# A nanobody against a Sporomusaceae STAS domain protein

The starting design is a 126-residue nanobody that sits on a mostly helical face of a STAS domain-containing protein from Sporomusaceae. All structures and binding effects here are computed predictions, not experimental measurements.

Target sequence: MSIWVKADSQQVYINISGDVFTEHIELLQSSLLEHLYYGYRRIVLNMNDVRNFDHNGLAMLRFVRERFAKYGGVIILEDAKGHVGEF

Starting nanobody: EVQLVESGGGLVQAGDSLRLSCTASGRTLRIILVAWFRQAPGKEREFVSVIFLRSGRTDYADSVRGRFSISADSAKNTVYLQMNSLKPEDTAVYYCAVLGPDGDPYGPDADAYDHWGQGTQVTVSS

Co-folded model of the target and the binder:
């Protein structure tokens, strides 16, 4: 799994690529939630270059979305391959 | 699930340095950030510094910026607060606290953080 992060004053753009296995889920969760805790309220998560996405990753992304929503934030998925489906 | 042990407090002179340690054990992979707070007699607990463990981002209260430095040693599950150019107004009990996935980073009190250490006294004499 590879992660690229670009942040400006308004949002964080994150690109993940390759294989996202079970061992990557806690790291990815922590990385996403750090942005919320730092003060960001808008993440664009690009998953278009992900080959494999672990089943536990879906539950993690839904959890993180709800955490953002609690503080008035949003997560936007770019997911052309449909790894997550309905989000 | 997470236990925190603070150390490094003591009595020092104004202008001296001191390094505090906060060592975590248990389910440490869930920790997202570690913060230092302090409480002087008769005052509310106040934010001192924070480190975000994944990115290494840090932040400081204005009163300590430029004098204090926070760092982490992930191999030892330990976060350090290096306190330089200490002043009598830095006298307080210093607490480390951790925040995990379920925490509330915007709460100003102890209920906002998942776990707290017992505190270590820092006393700076003039």
């Amino acid at each position: 799994m590879s992660i690229w992060v670009k942040a400006d004053s308004q949002q964080v753009y994150i690109n993940i690529s390759g294989d996202v296995f079970t061992e990557h889920i806690e790291l990815l969760q922590s990385s996403l939630l750090e942005h919320l805790y730092y003060g960001y309220r808008r993440i664009v998560l690009n998953m278009n270059d992900v080959r494999n996405f672990d089943h536990n990753g879906l539950a993690m992304l839904r959890f993180v979305r709800e955490r953002f929503a609690k503080y008035g934030g949003v997560i936007i998925l770019e997911d052309a391959k449909g790894h997550v489906g309905e989000f | 699930e997470v236990q925190l042990v603070e150390s490094g407090g003591g009595l020092v002179q104004a202008g001296d340095s001191l390094r505090l340690s906060c060592t975590a054990s248990g389910r440490t992979l869930r920790i997202i950030l570690v913060a230092w707070f302090r409480q002087a007699p008769g005052k509310e607990r106040e934010f001192v510094s924070v480190i975000f463990l994944r990115s290494g981002r840090t932040d400081y209260a204005d009163s300590v910026r430029g004098r204090f430095s926070i760092s982490a040693d992930s191999a030892k599950n330990t976060v350090y607060l290096q306190m330089n150019s200490l002043k009598p107004e830095d006298t307080a009990v210093y607490y480390c606290a951790v925040l995990g996935p379920d925490g509330d980073p915007y709460g100003p009190d102890a209920d906002a953080y998942d776990h707290w250490g017992q505190g270590t006294q820092v006393t700076v004499s003039s």

Numbering is sequential along each chain and follows no antibody scheme. The binder's CDR1 lies against the target helix that carries Ser30, Glu34, Tyr37 and Tyr38. CDR2 hydrogen-bonds to Glu34 on that helix, while CDR3 covers Tyr37 and reaches across to target Arg41, Phe63, Arg67 and Tyr71. Each variant is made from the template, meaning the best design so far.

## CDR2 and its neighbors around target Glu34 and Tyr37

S55T changes binder Ser55, which hydrogen-bonds to target Glu34 through both backbone and side chain. Predicted affinity declines sharply from the template, and the variant has no reliable placement on the target. Threonine keeps the hydroxyl, so its extra methyl group may crowd the loop where it wraps around the carboxylate.

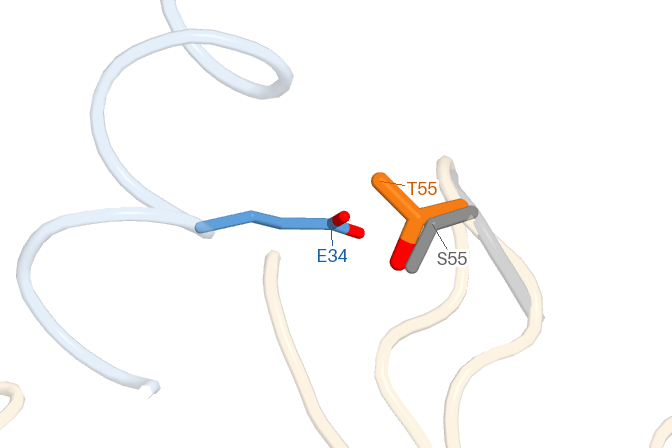
S55T laid onto the template's pose beside target Glu34, with the old side chain gray, the new one orange and the target residue blue. Dashes in these pictures mark polar contacts in a single prediction; the discussion ignores those that don't recur across predictions.

F52Y and Y106N come together. Binder Phe52 rests against target Glu34, Tyr37 and Tyr38, while binder Tyr106 hydrogen-bonds to target Arg41 and the Leu36 backbone and leans on Arg41 and Tyr71. Predicted binding goes up, and this variant becomes the template. Tyr52 keeps the same neighbors, and Asn106 keeps only the bond to Arg41. Binder Arg54 gains contact with target Ser31, and binder Pro105 with target Leu36 and Tyr71. The smaller residue at 106 may let CDR3 settle closer, but this variant cannot separate the two mutations.

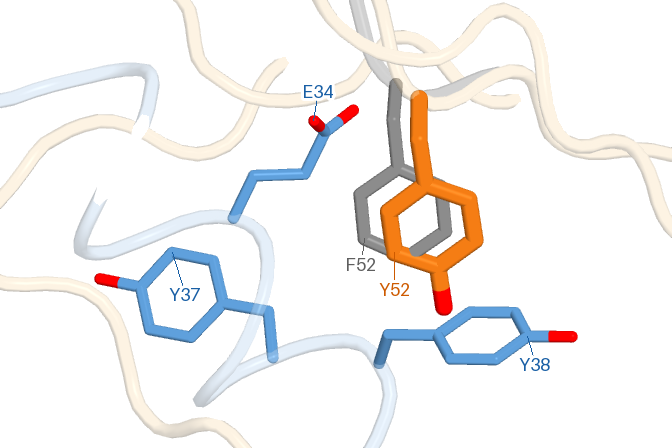
F52Y among target Glu34, Tyr37 and Tyr38.

Y52R replaces the binder ring lying against target Glu34, Tyr37 and Tyr38. Relative to the template, it makes the nanobody a far poorer predicted binder. No dependable pose emerges. Arginine could in principle pair with Glu34, but a flexible, charged chain is probably a poor substitute for a ring beside the target's tyrosines.

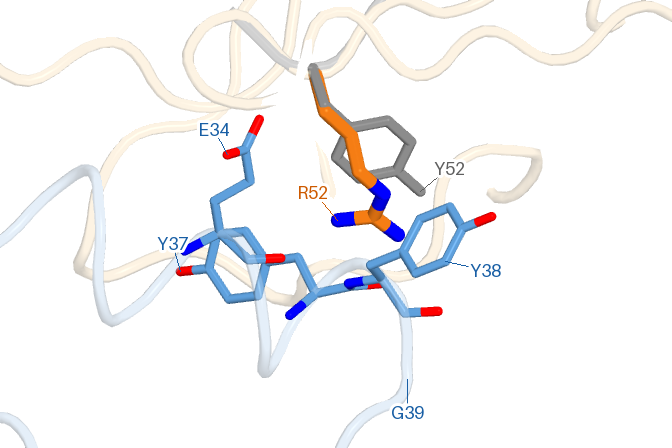
Y52R laid onto the template's pose, with target Glu34, Tyr37, Tyr38 and Gly39.

L33I alters binder Leu33, a CDR1 residue touching target Tyr37. The prediction shows essentially no change from the template, which keeps leucine. Isoleucine also touches Tyr37, although binder Arg30 stops resting against target Glu26. Either aliphatic shape appears to serve here.

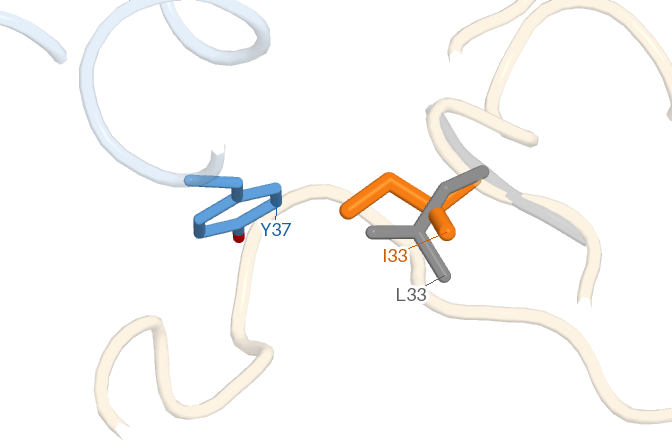
L33I on the binder next to target Tyr37.

Y52K and S55H change both the binder's ring against target Glu34, Tyr37 and Tyr38 and its serine bonded to Glu34. According to the structural model, the pair greatly decreases binding. The variant cannot be placed with confidence. Losing the ring and enlarging position 55 are both plausible causes, and neither is isolated here.

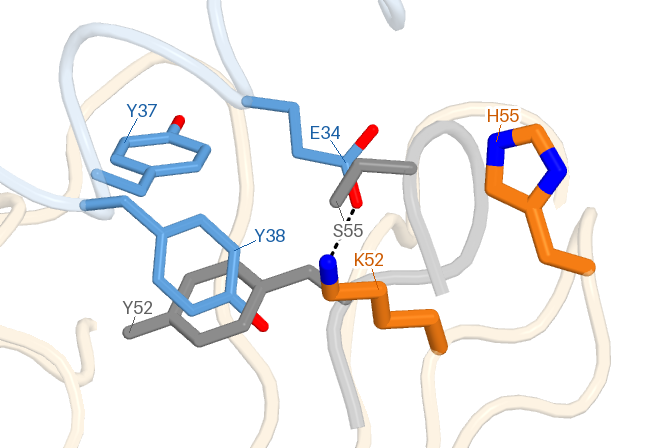
Y52K and S55H with target Glu34, Tyr37 and Tyr38.

## CDR1 and the two ends of CDR3

R30A trims binder Arg30, which lies against target Glu26 and forms a salt bridge with it. Predicted affinity shows no real departure from the template, so arginine stays. Ala30 still touches Glu26, and binder Leu29 joins it. Elsewhere, binder Pro101 loses target Gln29 and binder Asn106 loses its bond to target Arg41. The salt bridge seems dispensable, perhaps because the new packing compensates.

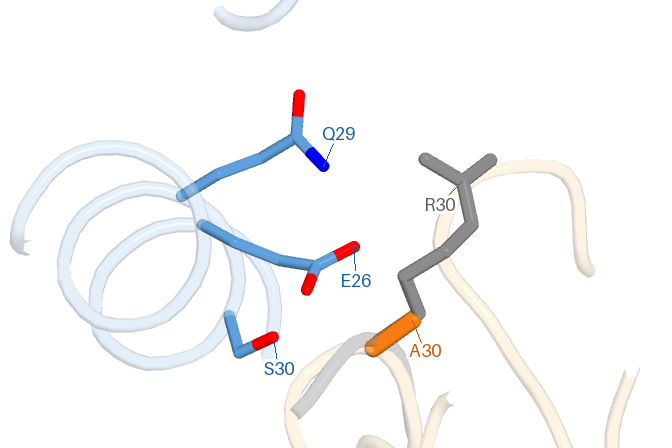
R30A near target Glu26, Gln29 and Ser30.

D114V removes a negative charge at binder Asp114, a CDR3 residue with no persistent target contact. Modelled binding rises, and the mutation joins F52Y and Y106N in the template. Val114 makes no lasting contact either, and the bond from binder Asn106 to target Arg41 disappears. The contacts do not explain the gain, though an effect on loop shape is possible.

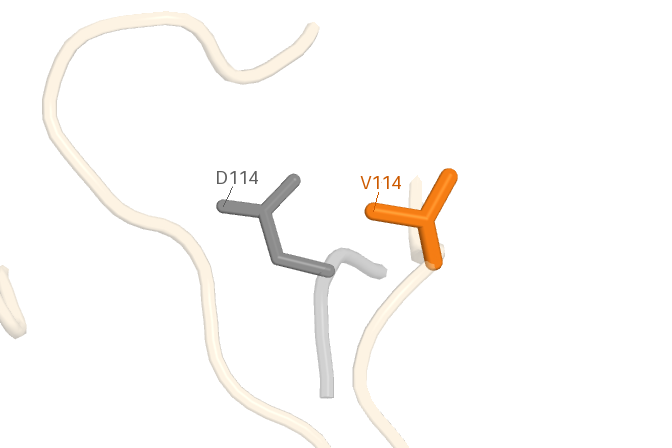
D114V, with no target residue close enough to be drawn.

I32D puts an acid in place of binder Ile32, which nestles among target Ser30, Leu33, Glu34 and Tyr37. The result is predicted to be a far poorer binder than the template. It has no trustworthy pose. Aspartate probably gives up hydrophobic packing while bringing a negative charge next to that of Glu34.

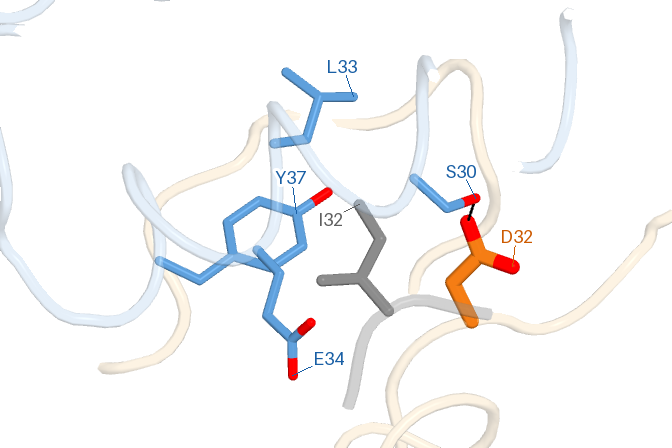
I32D among target Ser30, Leu33, Glu34 and Tyr37.

R30S and L99I change binder Arg30, salt-bridged to target Glu26, and binder Leu99, which touches target Tyr37. Computed binding regresses from the template. Ser30 and binder Leu29 both contact Glu26, and Ile99 still meets Tyr37. Since alanine at 30 is tolerated on the earlier template, the lost salt bridge is an incomplete explanation. Serine itself or the altered branching at 99 could be responsible.

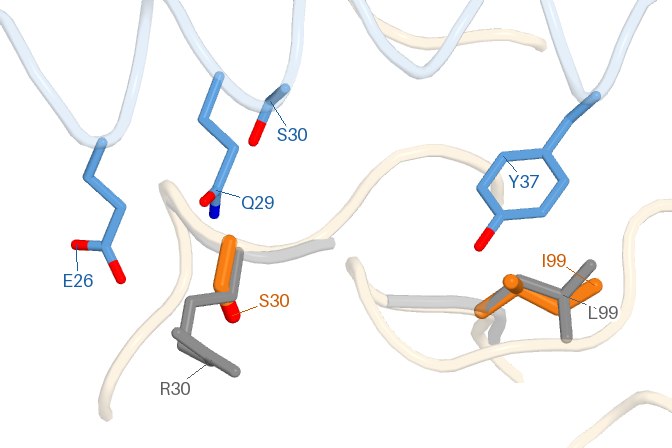
R30S and L99I with target Glu26, Gln29, Ser30 and Tyr37.

R30S next comes with Y52F, removing the same salt bridge along with the hydroxyl of the binder ring beside target Glu34, Tyr37 and Tyr38. In the model, this decreases binding relative to the template. Phe52 keeps those neighbors, while Ser30 only grazes target Glu26 and Ser30. Binder Leu29 gains target Glu26, and binder Leu99 loses target Tyr37. Either mutation may contribute to the decline.

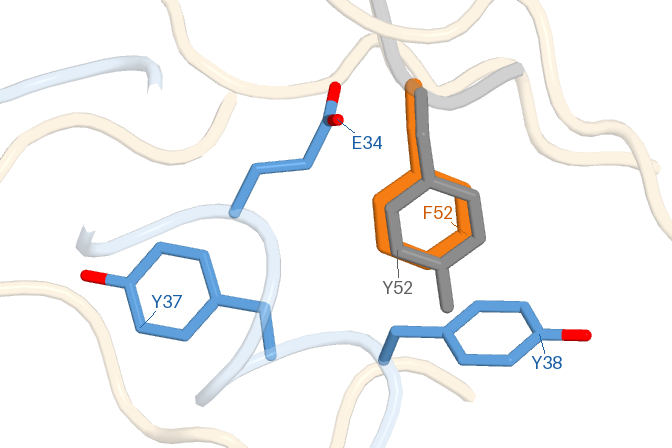
Y52F beside target Glu34, Tyr37 and Tyr38.

## CDR3 and CDR2 around the target's tyrosines

P105M replaces binder Pro105, which sits against target Leu36, Tyr37 and Tyr71. Expected affinity declines from the template. Methionine reaches the same residues, but binder Leu99 loses its contact with Tyr37. Proline restricts the backbone, so it may help by holding CDR3 in shape as well as by filling space.

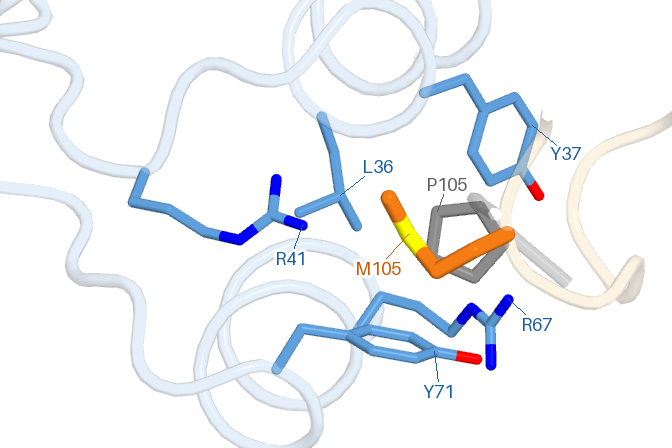
P105M with target Leu36, Tyr37, Arg41, Arg67 and Tyr71.

R57V and D102V replace binder Arg57, which rests on target Tyr38, and binder Asp102, which only brushes target Tyr37 and Arg67. Predicted binding is far down against the template. With no reliable pose, there are no new contacts to interpret. Each mutation swaps a charged residue for a branched hydrophobic one, and either could disturb its loop.

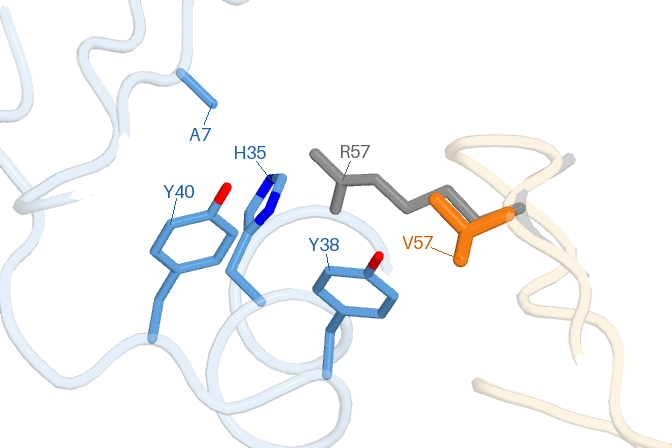
R57V laid onto the template's pose, with target Ala7, His35, Tyr38 and Tyr40.

Y52R is tried on the template that now carries D114V, again replacing the ring against target Glu34, Tyr37 and Tyr38. It makes the nanobody a much poorer binder in the prediction. Once more no convincing placement is found, which supports a need for an aromatic side chain at binder position 52.

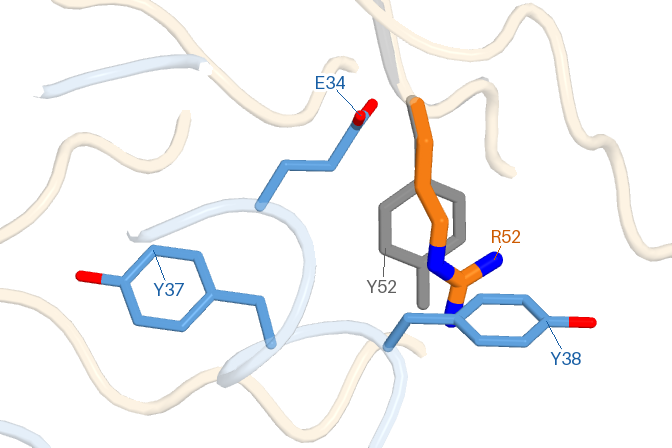
Y52R laid onto the template's pose beside target Glu34, Tyr37 and Tyr38.

Y52F alone removes just the hydroxyl from that same binder ring. The computed outcome is a large regression from the template. Phe52 now touches target Tyr38 and Gly39, leaving Glu34 and Tyr37, while binder Leu99 loses target Tyr37 and binder Pro105 loses target Leu36. The hydroxyl may help keep the binder in register, although no hydrogen bond is seen for it. Phenylalanine holds the usual contacts in the starting design and alongside R30S, so the shift seems to depend on context.

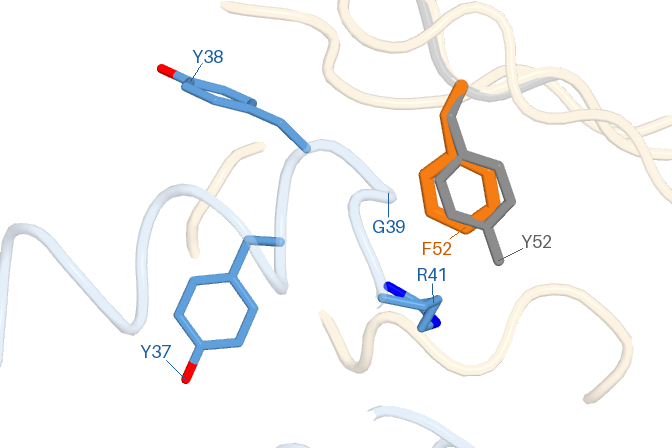
Y52F with the template laid onto the variant's pose, showing target Tyr37, Tyr38, Gly39 and Arg41.

P101V changes binder Pro101, which touches target Gln29 and Phe63 and hydrogen-bonds through its backbone to Tyr37 and Arg67. According to the model, binding decreases steeply from the template. Valine contacts target Gln29 and Leu33 and keeps the Arg67 bond, but loses Phe63 and the Tyr37 bond. The salt bridge from binder Arg30 to target Glu26 also goes. The proline ring probably sets a turn that aims the backbone at its partners.

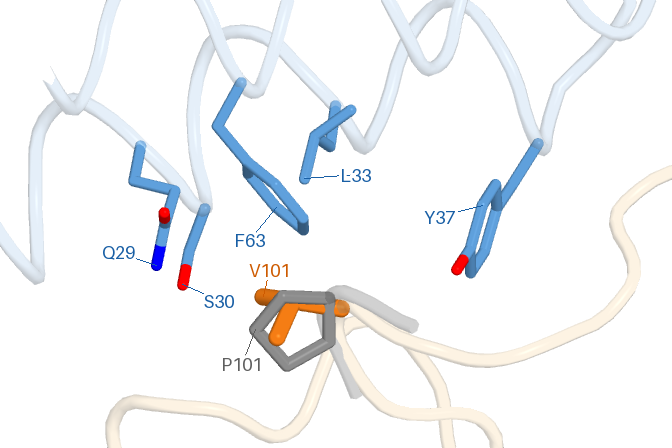
P101V with target Gln29, Ser30, Leu33, Tyr37 and Phe63.

R57V on its own shortens the binder side chain resting on target Tyr38. Predicted affinity falls below the template's. Valine still touches Tyr38, but binder Leu29 loses a backbone hydrogen bond to target Ser30. Arginine's long, cationic chain may suit the aromatic ring better. The decline is milder than for R57V with D102V, suggesting that D102V adds to the loss in that pair.

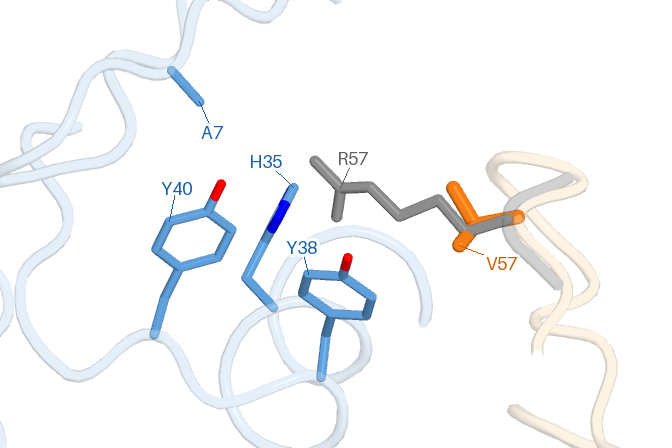
R57V near target Ala7, His35, Tyr38 and Tyr40.

G107V adds a side chain at binder Gly107, which has no lasting contact with the target. Predicted binding is up, and the mutation is carried into the template. Val107 now lies against target Tyr37. This extra hydrophobic cover plausibly outweighs the loss of binder Leu29's backbone bond to target Ser30 and of binder Pro105's contact with target Leu36.

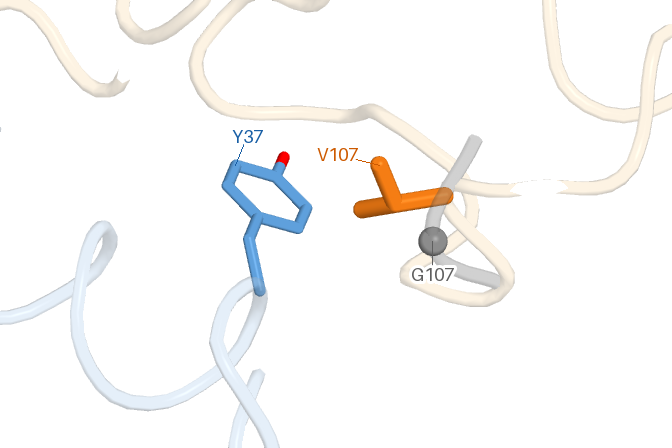
G107V beside target Tyr37.

## The CDR1 edge and the CDR3 backbone

L29S and G100L change binder Leu29, in glancing contact with target Glu26 and Ser30, and binder Gly100, whose backbone hydrogen-bonds to target Tyr37. The variant is predicted to be a roughly equivalent binder, and the template stays. Ser29 hydrogen-bonds to Glu26, and Leu100 keeps the backbone bond. Contact with target Leu33 passes from binder Ile32 to binder Pro101. Position 100 may accept a side chain because it works through its backbone, though the two mutations could also offset each other.

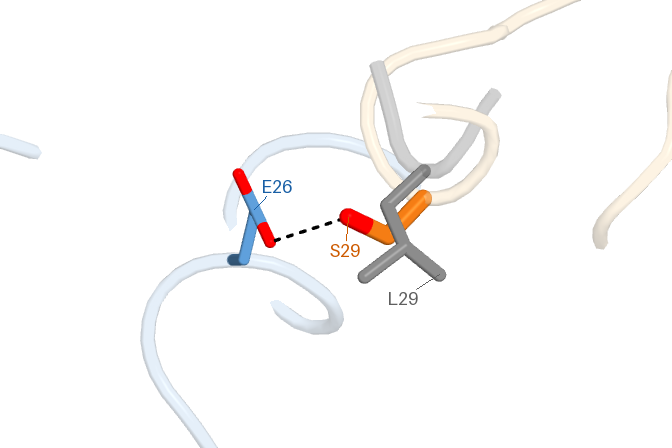
L29S beside target Glu26.

## The whole interface

The best design overall carries F52Y, Y106N, G107V and D114V. It is predicted to bind far better than the starting design, and its interface is modelled with confidence.

Final nanobody: EVQLVESGGGLVQAGDSLRLSCTASGRTLRIILVAWFRQAPGKEREFVSVIYLRSGRTDYADSVRGRFSISADSAKNTVYLQMNSLKPEDTAVYYCAVLGPDGDPNVPDADAYVHWGQGTQVTVSS

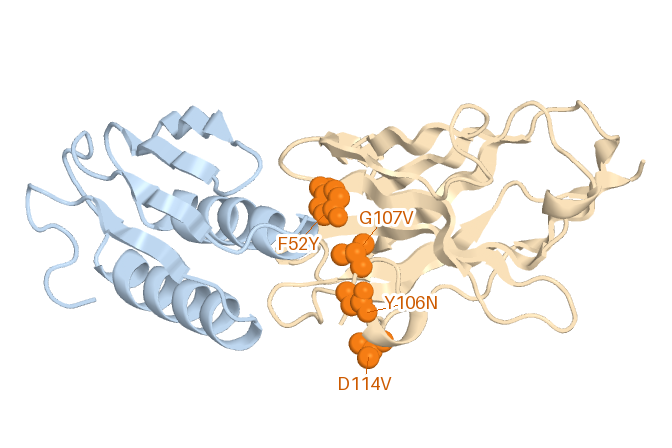
The final complex, with the target pale blue, the binder pale orange and the side chains that differ from the start as orange spheres.

The predictions favor a binder that surrounds target Tyr37 with hydrophobic and aromatic groups, here binder Ile32, Leu33, Tyr52, Leu99, Pro105 and Val107. Tyrosine is the best residue tried at 52, valine improves on glycine at 107, and 33 accepts leucine or isoleucine. Target Glu34 is held by hydrogen bonds from the backbone of binder residues 53 to 55 and from the small Ser55 side chain. Arginine at binder position 57 is preferred to valine against target Tyr38.

In CDR3, the predictions favor prolines at 101 and 105, which probably shape the loop for its backbone bonds to target Tyr37 and Arg67. They also favor valine over aspartate at binder position 114, for reasons the contacts do not reveal. The CDR1 edge near target Glu26 looks more forgiving, although both variants containing R30S fare worse. The changes to avoid are an acid at binder position 32, a basic side chain or loss of the hydroxyl at 52, extra bulk at 55, and replacement of either interface proline.